Scientist: A loop lysine stands out on this target, held by an isoleucine, a tyrosine and a glutamate of our antibody Fv. The target is an NlpE C-terminal OB domain-containing protein from Pedobacter.

Its sequence is: MNTYKKLFIAFFATIFLLYSCSDEKKVDEKSKPTIIKGLYSFGPEIKSFTDCIENKEYWVADSAKTLELAYNNLGFEKPYTPVYIEAECHFVKSDTSINADYDSTMVVTKLIKISKEIPEGPCSQ

The starting Fv is: VH: QVQLRESGPGLVKPSQTLSLTCTVSGDSVSNEFYIWNWIRQRPGRGLEWIGYILYNGYATYNPSLRSRIAISLETAKNQLSLRLSSVSAADTAIYYCARENLYGGDGFGGSHFDFWGQGTLVTVSS VL: DIQMTQSPSSLSASVGDRVTITCRASHNVDEYVNWYQQKPGKAPKLLIYAASTLQSGVPSRFSGSGSRTDFTLTISSLQPEDFAAYYCQQPFESPPTFGQGTRLEIK

The two are predicted to dock like this:
């Protein structure tokens, strides 16, 4: 019990020091690039991605409009129909009023696969 | 070799519709690696994005102007057009068309406007 | 909308000077800031994209740096042809938005 409290205090002190350094020099909190699979939804107001395994939603930053072009090529009549994607991305904290409902933003750097047909698995439930 | 050229009336009366055409040479408006944009520069206000159109005809507009804009493609003439309805003096600006480069469609480095037309001044005055 | 705020609004400098122009985004735009040059009576010309990538054909005296919210454009040795307005622009979130511009005058 006492050892746990000492480790807990040391852990908080370490976090405080890292946080103070971040305040003086703005450091990106982006994650390592990764490949992620899930459902993409696109429309005029919302661009979102769902990780179907963790059931977690992300705002999507698509600065090169790679996802937008591919989604529009699928030819849906109305927006927000979910589609299956595989993409290379990294994550940053959401910090705008538009993406405030999402803890993290998925920054897409490469589209690997997009499909109207959702494969059998976590996203087809 | 890519060149963009805006054309249309230089003077438009208030409440009428502003209509502009951008003619593209050295590239195709149907090229999937590029998006075609309208951008304007109002006196004292700097640059403002109006909207873009995809090669398949899907258009996206600045929310501040969305109710008044229509952008379309004329692929046979290798042209895009802008219509802005119900104009006022606040719409007096130099209007540019611009090519948006998607960096090979893979998202490396984001998009940017790599070629611009020379611009055309549109004055809204009675 | 993400606002882009440039500093200074104008400056004067001599040929050979090192010039720095800053751009601050109201929100995190990751690495996605572009820089344009506009000479009087001309259309904007792309200089730099993705904060630091120099566009083909742009002289190497131009450079860019920054991430998240704070970005800079630097001209290492100012030339007479660099008299122009300079604009930053974010493509990270729709609508894309431009800074208000920085007017550079050569003395």
């Amino acid at each position: 019990m006492n050892t746990y409290k000492k480790l807990f205090i040391a852990f908080f002190a370490t976090i405080f020091l890292l946080y103070s350094c971040s305040d003086e020099k703005k450091v990106d909190e982006k994650s390592k690039p990764t490949i992620i699979k899930g459902l993409y939804s696109f429309g005029p107001e919302i661009k979102s991605f769902t990780d179907c395994i963790e059931n977690k939603e992300y705002w999507v930053a698509d600065s090169a409009k790679t996802l937008e072009l591919a989604y529009n090529n699928l030819g849906f009549e109305k927006p927000y129909t979910p589609v299956y994607i595989e993409a290379e991305c990294h994550f940053v904290k959401s910090d705008t009023s538009i993406n405030a409902d999402y803890d993290s933003t998925m920054v897409v750097t490469k589209l690997i696969k997009i499909s109207k047909e959702i494969p059998e698995g976590p996203c087809s439930q | 070799q890519v060149q963009l050229r805006e054309s249309g009336p230089g003077l438009v009366k208030p409440s009428q519709t502003l209509s502009l055409t951008c003619t593209v040479s050295g590239d195709s408006v149907s090229n999937e690696f590029y998006i075609w944009n309208w951008i304007r520069q109002r006196p004292g206000r700097g640059l403002e994005w109006i909207g873009y159109i995809l090669y398949n005809g899907y258009a996206t507009y600045n929310p501040s102007l969305r109710s008044r804009i229509a952008i379309s493609l004329e692929t046979a003439k290798n042209q895009l057009s802008l219509r802005l309805s119900s104009v006022s003096a606040a719409d007096t600006a130099i209007y540019y068309c611009a090519r948006e480069n998607l960096y090979g469609g893979d998202g490396f480095g984001g998009s940017h406007f790599d070629f611009w037309g020379q611009g055309t001044l549109v004055t809204v005055s009675s | 909308d993400i606002q882009m705020t440039q500093s200074p609004s104008s400056l004067s400098a001599s040929v050979g000077d090192r010039v720095t122009i800053t751009c601050r985004a109201s929100h995190n735009v990751d690495e996605y800031v572009n820089w344009y040059q506009q000479k009087p009576g001309k259309a904007p010309k792309l200089l730099i994209y993705a904060a630091s990538t120099l566009q083909s054909g742009v002289p190497s005296r131009f450079s860019g740096s920054g991430s998240r919210t704070d970005f800079t454009l630097t001209i290492s040795s100012l030339q007479p042809e660099d008299f122009a307005a300079y604009y930053c622009q974010q493509p990270f979130e729709s609508p894309p938005t431009f800074g208000q511009g920085t007017r550079l005058e050569i003395k």

Colleague: That is target K65, which forms a salt bridge with heavy E100. Numbering is sequential along each chain; antibody residues are marked heavy or light, and all others are the target's. Every structure and binding outcome here is computed, not measured.

Scientist: Take heavy L102->V with heavy G105->T, both in CDR-H3. The leucine rests against L69, and the glycine grazes T66. Is this design worse at binding than the start?

Colleague: No, they're predicted to be comparable, so the start remains the running best. The valine meets A64 instead, and the threonine finds no lasting partner. Hydrogen bonds are gained and lost elsewhere, perhaps cancelling out.

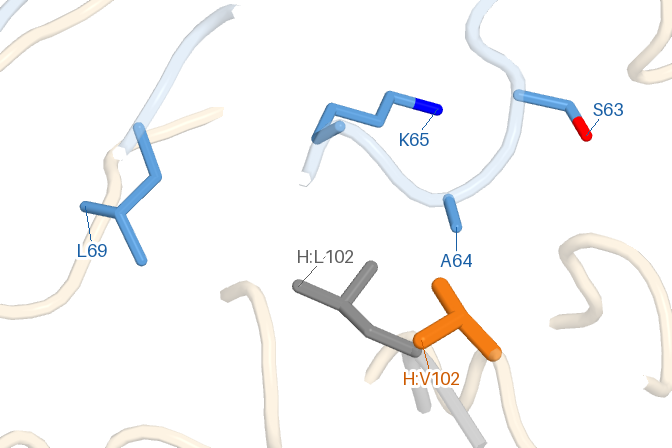
Heavy L102->V beside S63, A64, K65 and L69, with the old side chain gray, the new one orange and target residues blue. In every panel, a dashed line is a polar contact in that particular model; the discussion ignores those that don't recur across predictions.

Scientist: Does heavy L102->V alone, shortening that side chain against L69, favour binding or disfavour it?

Colleague: It favours predicted binding, giving a new running best. Valine touches both A64 and L69, and heavy S111 also reaches A64, so the smaller residue may let the loop sit closer. The threonine apparently offsets this benefit in the previous design.

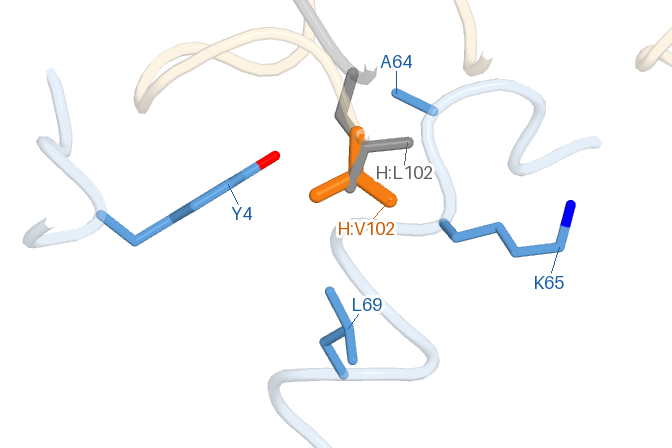
Heavy L102->V with target Y4, A64, K65 and L69.

Scientist: Heavy Y58 in CDR-H2 now lies against F42, while heavy Y103 in CDR-H3 has no stable contact. Is it true that heavy Y58->R with heavy Y103->E would leave binding unaffected?

Colleague: No, predicted binding rises, and both edits carry forward. Arginine hydrogen-bonds to N72 and the backbone of F76; the glutamate stays unengaged. A long hydrogen-bond donor plausibly suits this polar patch, but the edits' contributions can't be separated.

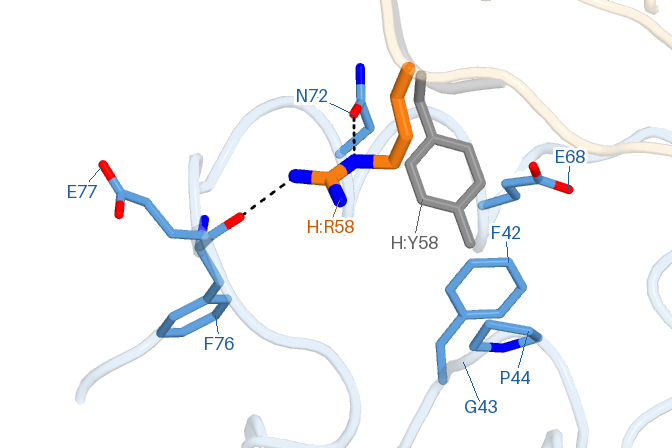
Heavy Y58->R among target residues including F42, E68, N72 and F76.

Scientist: Heavy Y52 in CDR-H2 presses on K65 and E68 and hydrogen-bonds to E68; light S94 in CDR-L3 brushes I98. If heavy Y52->W and light S94->G were the only differences from the running best, would binding remain the same?

Colleague: No, it is predicted to fall sharply, so neither stays. Tryptophan keeps the packing but loses the hydrogen bond, and light E93 shifts from T96 and I98 to W59. The missing hydroxyl, a loop loosened by glycine, or both could be responsible.

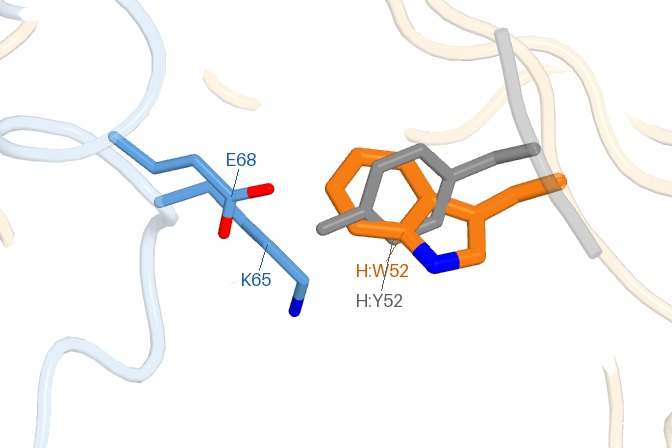
Heavy Y52->W with target K65 and E68.

Scientist: Light D30 in CDR-L1 hydrogen-bonds to H90. Is the light D30->F design worse at binding than the running best?

Colleague: Yes, far worse in the prediction, and it is dropped. No reliable binding arrangement emerges, so I can only infer that a bulky ring unable to make that bond fits poorly there.

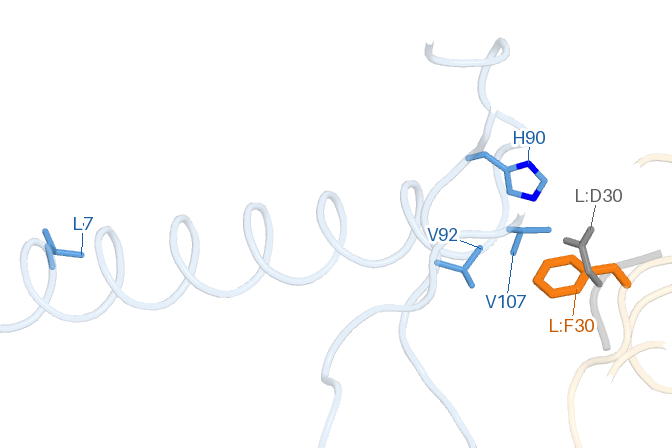
Light D30->F with target L7, H90, V92 and V107.

Scientist: Light F92 in CDR-L3 sits on the strand residues A61 and V107. Does light F92->I favour binding or disfavour it?

Colleague: It strongly disfavours modelled binding, so phenylalanine stays. The antibody can't be placed with confidence. Isoleucine is also hydrophobic, which suggests this patch needs the ring's reach or flat shape.

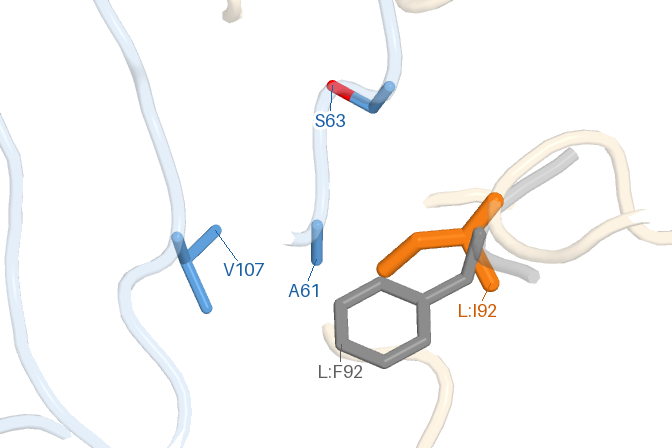
Light F92->I with target A61, S63 and V107.

Scientist: Heavy Y55 in CDR-H2 leans on N73 and hydrogen-bonds to it; light T53 in CDR-L2 has no regular partner. Would heavy Y55->Q with light T53->W leave binding unaffected?

Colleague: Yes, essentially unaffected by prediction, and the running best stands. Glutamine keeps the N73 hydrogen bond, and tryptophan gains no firm contact. A polar group may be enough opposite N73.

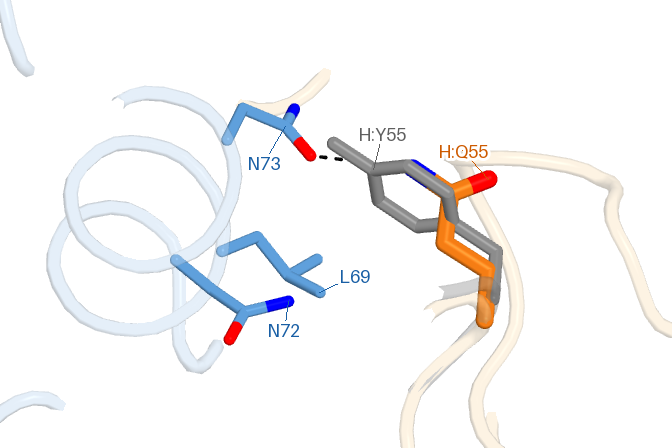
Heavy Y55->Q with target L69, N72 and N73.

Scientist: Heavy N56 in CDR-H2 hydrogen-bonds to N72. Light E93 in CDR-L3 hydrogen-bonds to T96 and lies against it and I98. With heavy N56->R and light E93->T, would binding remain the same?

Colleague: No, computed binding decreases greatly, and both are discarded. Arginine contacts N72 and N73, bonding to the latter's backbone, but heavy R58 loses its N72 bond. Threonine lets go of T96 and only skims I98, while light N28 loses its bond to D95. Crowded arginines or threonine's shorter reach might explain the drop.

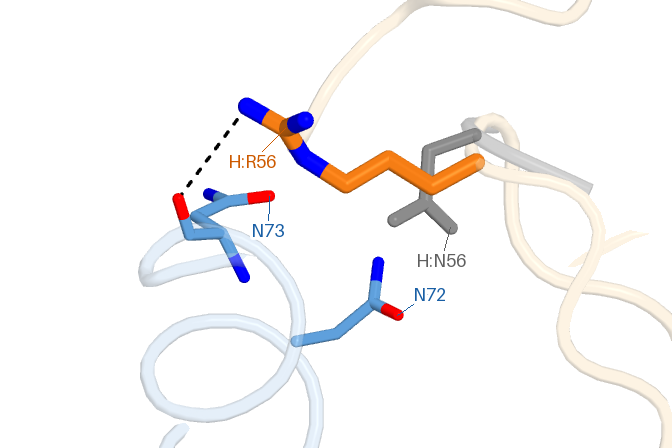
Heavy N56->R with target N72 and N73.

Scientist: Light N28 in CDR-L1 bonds to D95 through its own backbone; light S52 in CDR-L2 makes no persistent contact. Is a design with light N28->M and light S52->D worse at binding?

Colleague: Yes, it is predicted to be worse, so neither is kept. Methionine preserves the backbone bond and adds packing against V92, while aspartate stays unengaged. These contacts don't explain the loss.

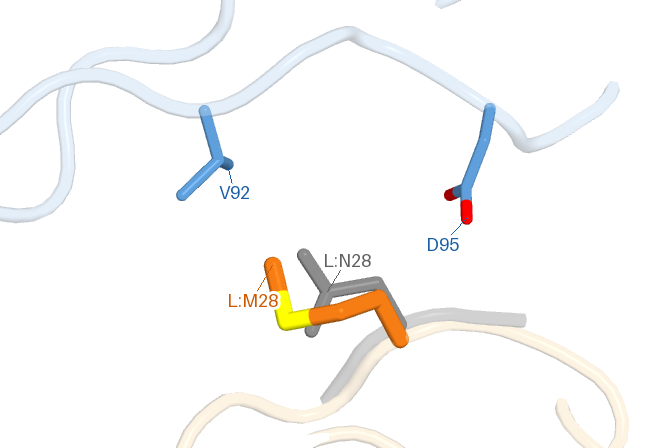
Light N28->M with target V92 and D95.

Scientist: Heavy D106 in CDR-H3 has no settled contact, and light F92 covers A61 and V107. Does pairing heavy D106->W with light F92->I favour binding or disfavour it?

Colleague: It heavily disfavours predicted binding, leaving the running best unchanged. Again there is no trustworthy placement. The isoleucine alone does similar damage, so tryptophan offers no evident rescue, though its own effect is unclear.

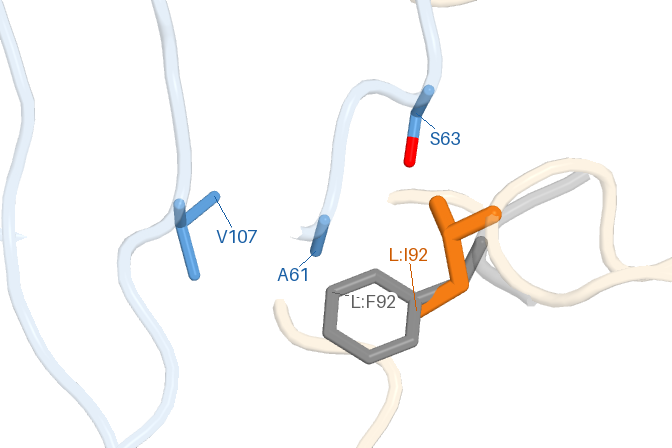
Light F92->I, laid onto the earlier design's pose, with target A61, S63 and V107.

Scientist: Heavy V29 in CDR-H1 doesn't steadily touch the target, and light P91 in CDR-L3 just reaches S63. Is it true that heavy V29->I with light P91->T would leave binding unaffected?

Colleague: No, binding is expected to rise, and this becomes the running best. The threonine's backbone hydrogen-bonds to S63, isoleucine makes no lasting contact, and heavy V102 leaves L69. Replacing proline frees the backbone and restores its amide hydrogen, which may enable that bond, though isoleucine could help indirectly.

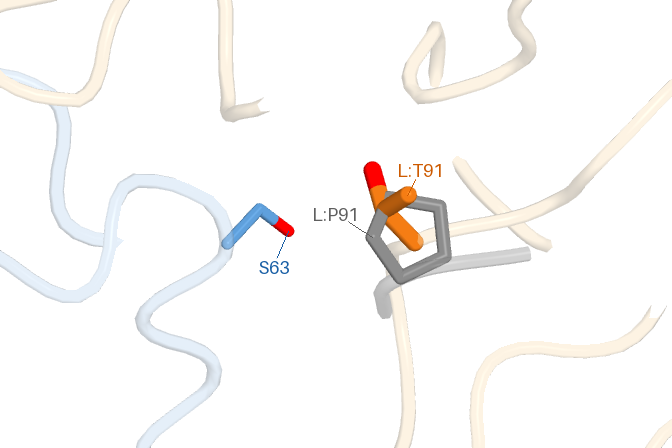
Light P91->T with target S63.

Scientist: Heavy N56 still bonds to N72, and light S52 still lacks a partner. If heavy N56->S and light S52->D were the only differences, would binding remain the same?

Colleague: Yes, about the same as modelled, so neither is adopted. Serine also hydrogen-bonds to N72, probably standing in for asparagine, and aspartate again finds no partner.

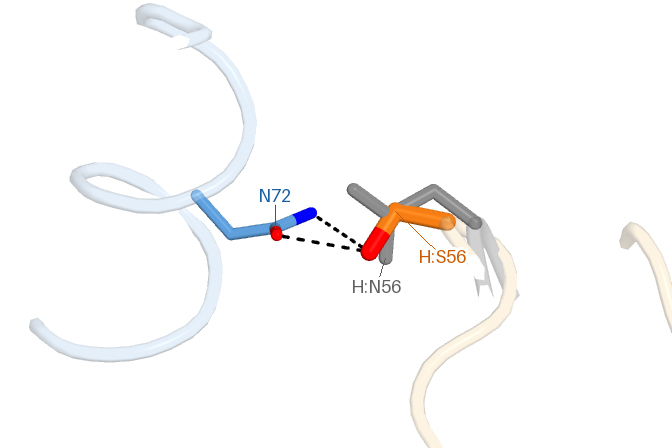
Heavy N56->S with target N72.

Scientist: Heavy F108 in CDR-H3 bonds backbone to backbone with T109; light Y32 in CDR-L1 lies over S63 and V107. Is a design with heavy F108->S and light Y32->N worse at binding?

Colleague: Yes, predicted binding is worse, and both are rejected. Serine retains the backbone bond. Asparagine touches and hydrogen-bonds to S63 but misses V107, and light T91 loses its S63 bond. That points toward the tyrosine's removal, without isolating it.

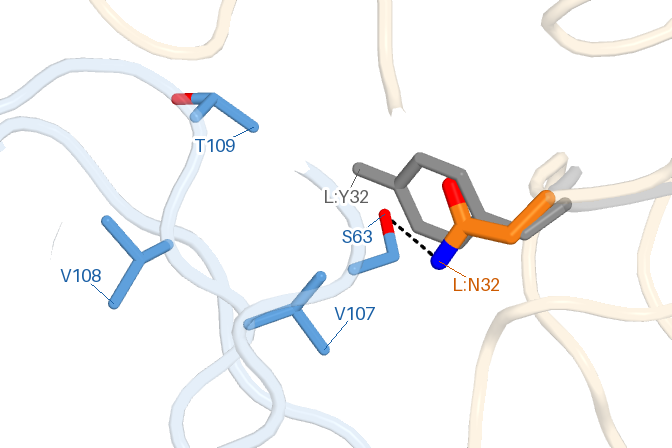
Light Y32->N with target S63, V107, V108 and T109.

Scientist: Does heavy N56->S alone, replacing that partner of N72, favour binding or disfavour it?

Colleague: Neither, it seems from the prediction, so asparagine stays. The N72 bond survives, which likely explains the tie. Since the outcome is similar with light S52->D added, that edit looks neutral, making light N28->M the likelier cause of their joint loss.

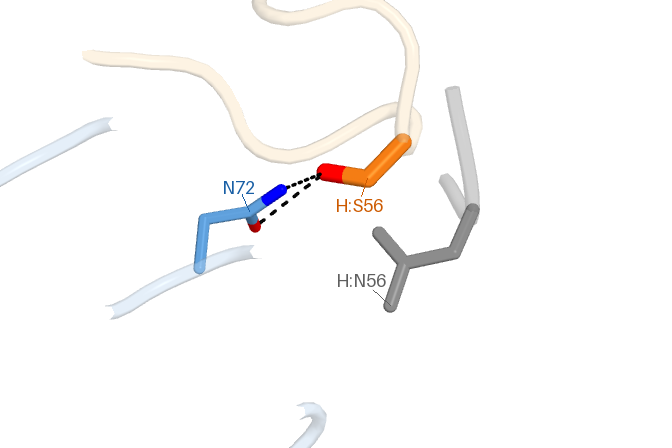
Heavy N56->S beside target N72.

Scientist: Which design is best overall?

Colleague: The one carrying heavy V29->I, heavy Y58->R, heavy L102->V, heavy Y103->E and light P91->T. It is predicted to bind far better than the start, with a confidently modelled interface.

Its sequence is: VH: QVQLRESGPGLVKPSQTLSLTCTVSGDSISNEFYIWNWIRQRPGRGLEWIGYILYNGRATYNPSLRSRIAISLETAKNQLSLRLSSVSAADTAIYYCARENVEGGDGFGGSHFDFWGQGTLVTVSS VL: DIQMTQSPSSLSASVGDRVTITCRASHNVDEYVNWYQQKPGKAPKLLIYAASTLQSGVPSRFSGSGSRTDFTLTISSLQPEDFAAYYCQQTFESPPTFGQGTRLEIK

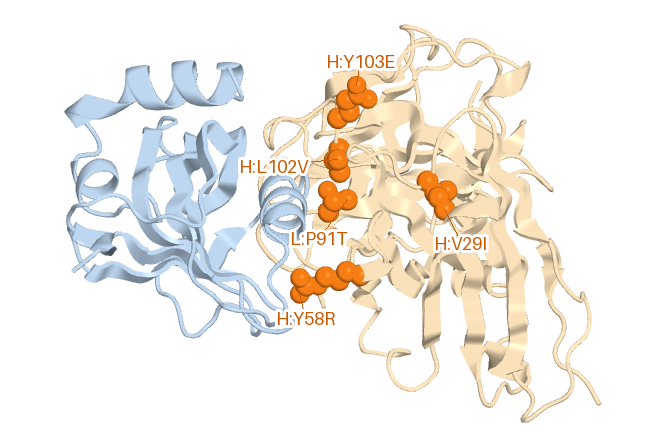
The final complex, with the target pale blue, the antibody pale orange and side chains differing from the start as orange spheres.

Scientist: So what does this target want from a binder?

Colleague: The predictions favour surrounding K65 with acidic heavy E100, hydrophobic heavy I35 and heavy Y52, which also hydrogen-bonds to E68. Beside A64, they prefer compact valine to leucine at heavy 102. N72 and N73 take polar partners, with some latitude at heavy 55 and 56. Heavy R58 arrives with a gain, but its bonds are absent from the final model.

On the light side, they favour aromatic light Y32 and light F92 over V107, and acidic light D30, light E31 and light E93 facing H90, K30 and T96 respectively. Backbone bonds complete the interface: heavy D106 to K110, heavy F108 to T109, and both heavy S111 and light T91 to S63.

They argue most clearly against phenylalanine at light 30 and isoleucine at light 92. Less certainly, because the edits come paired, they discourage tryptophan at heavy 52, arginine at heavy 56, methionine at light 28, and shortening light Y32 or light E93.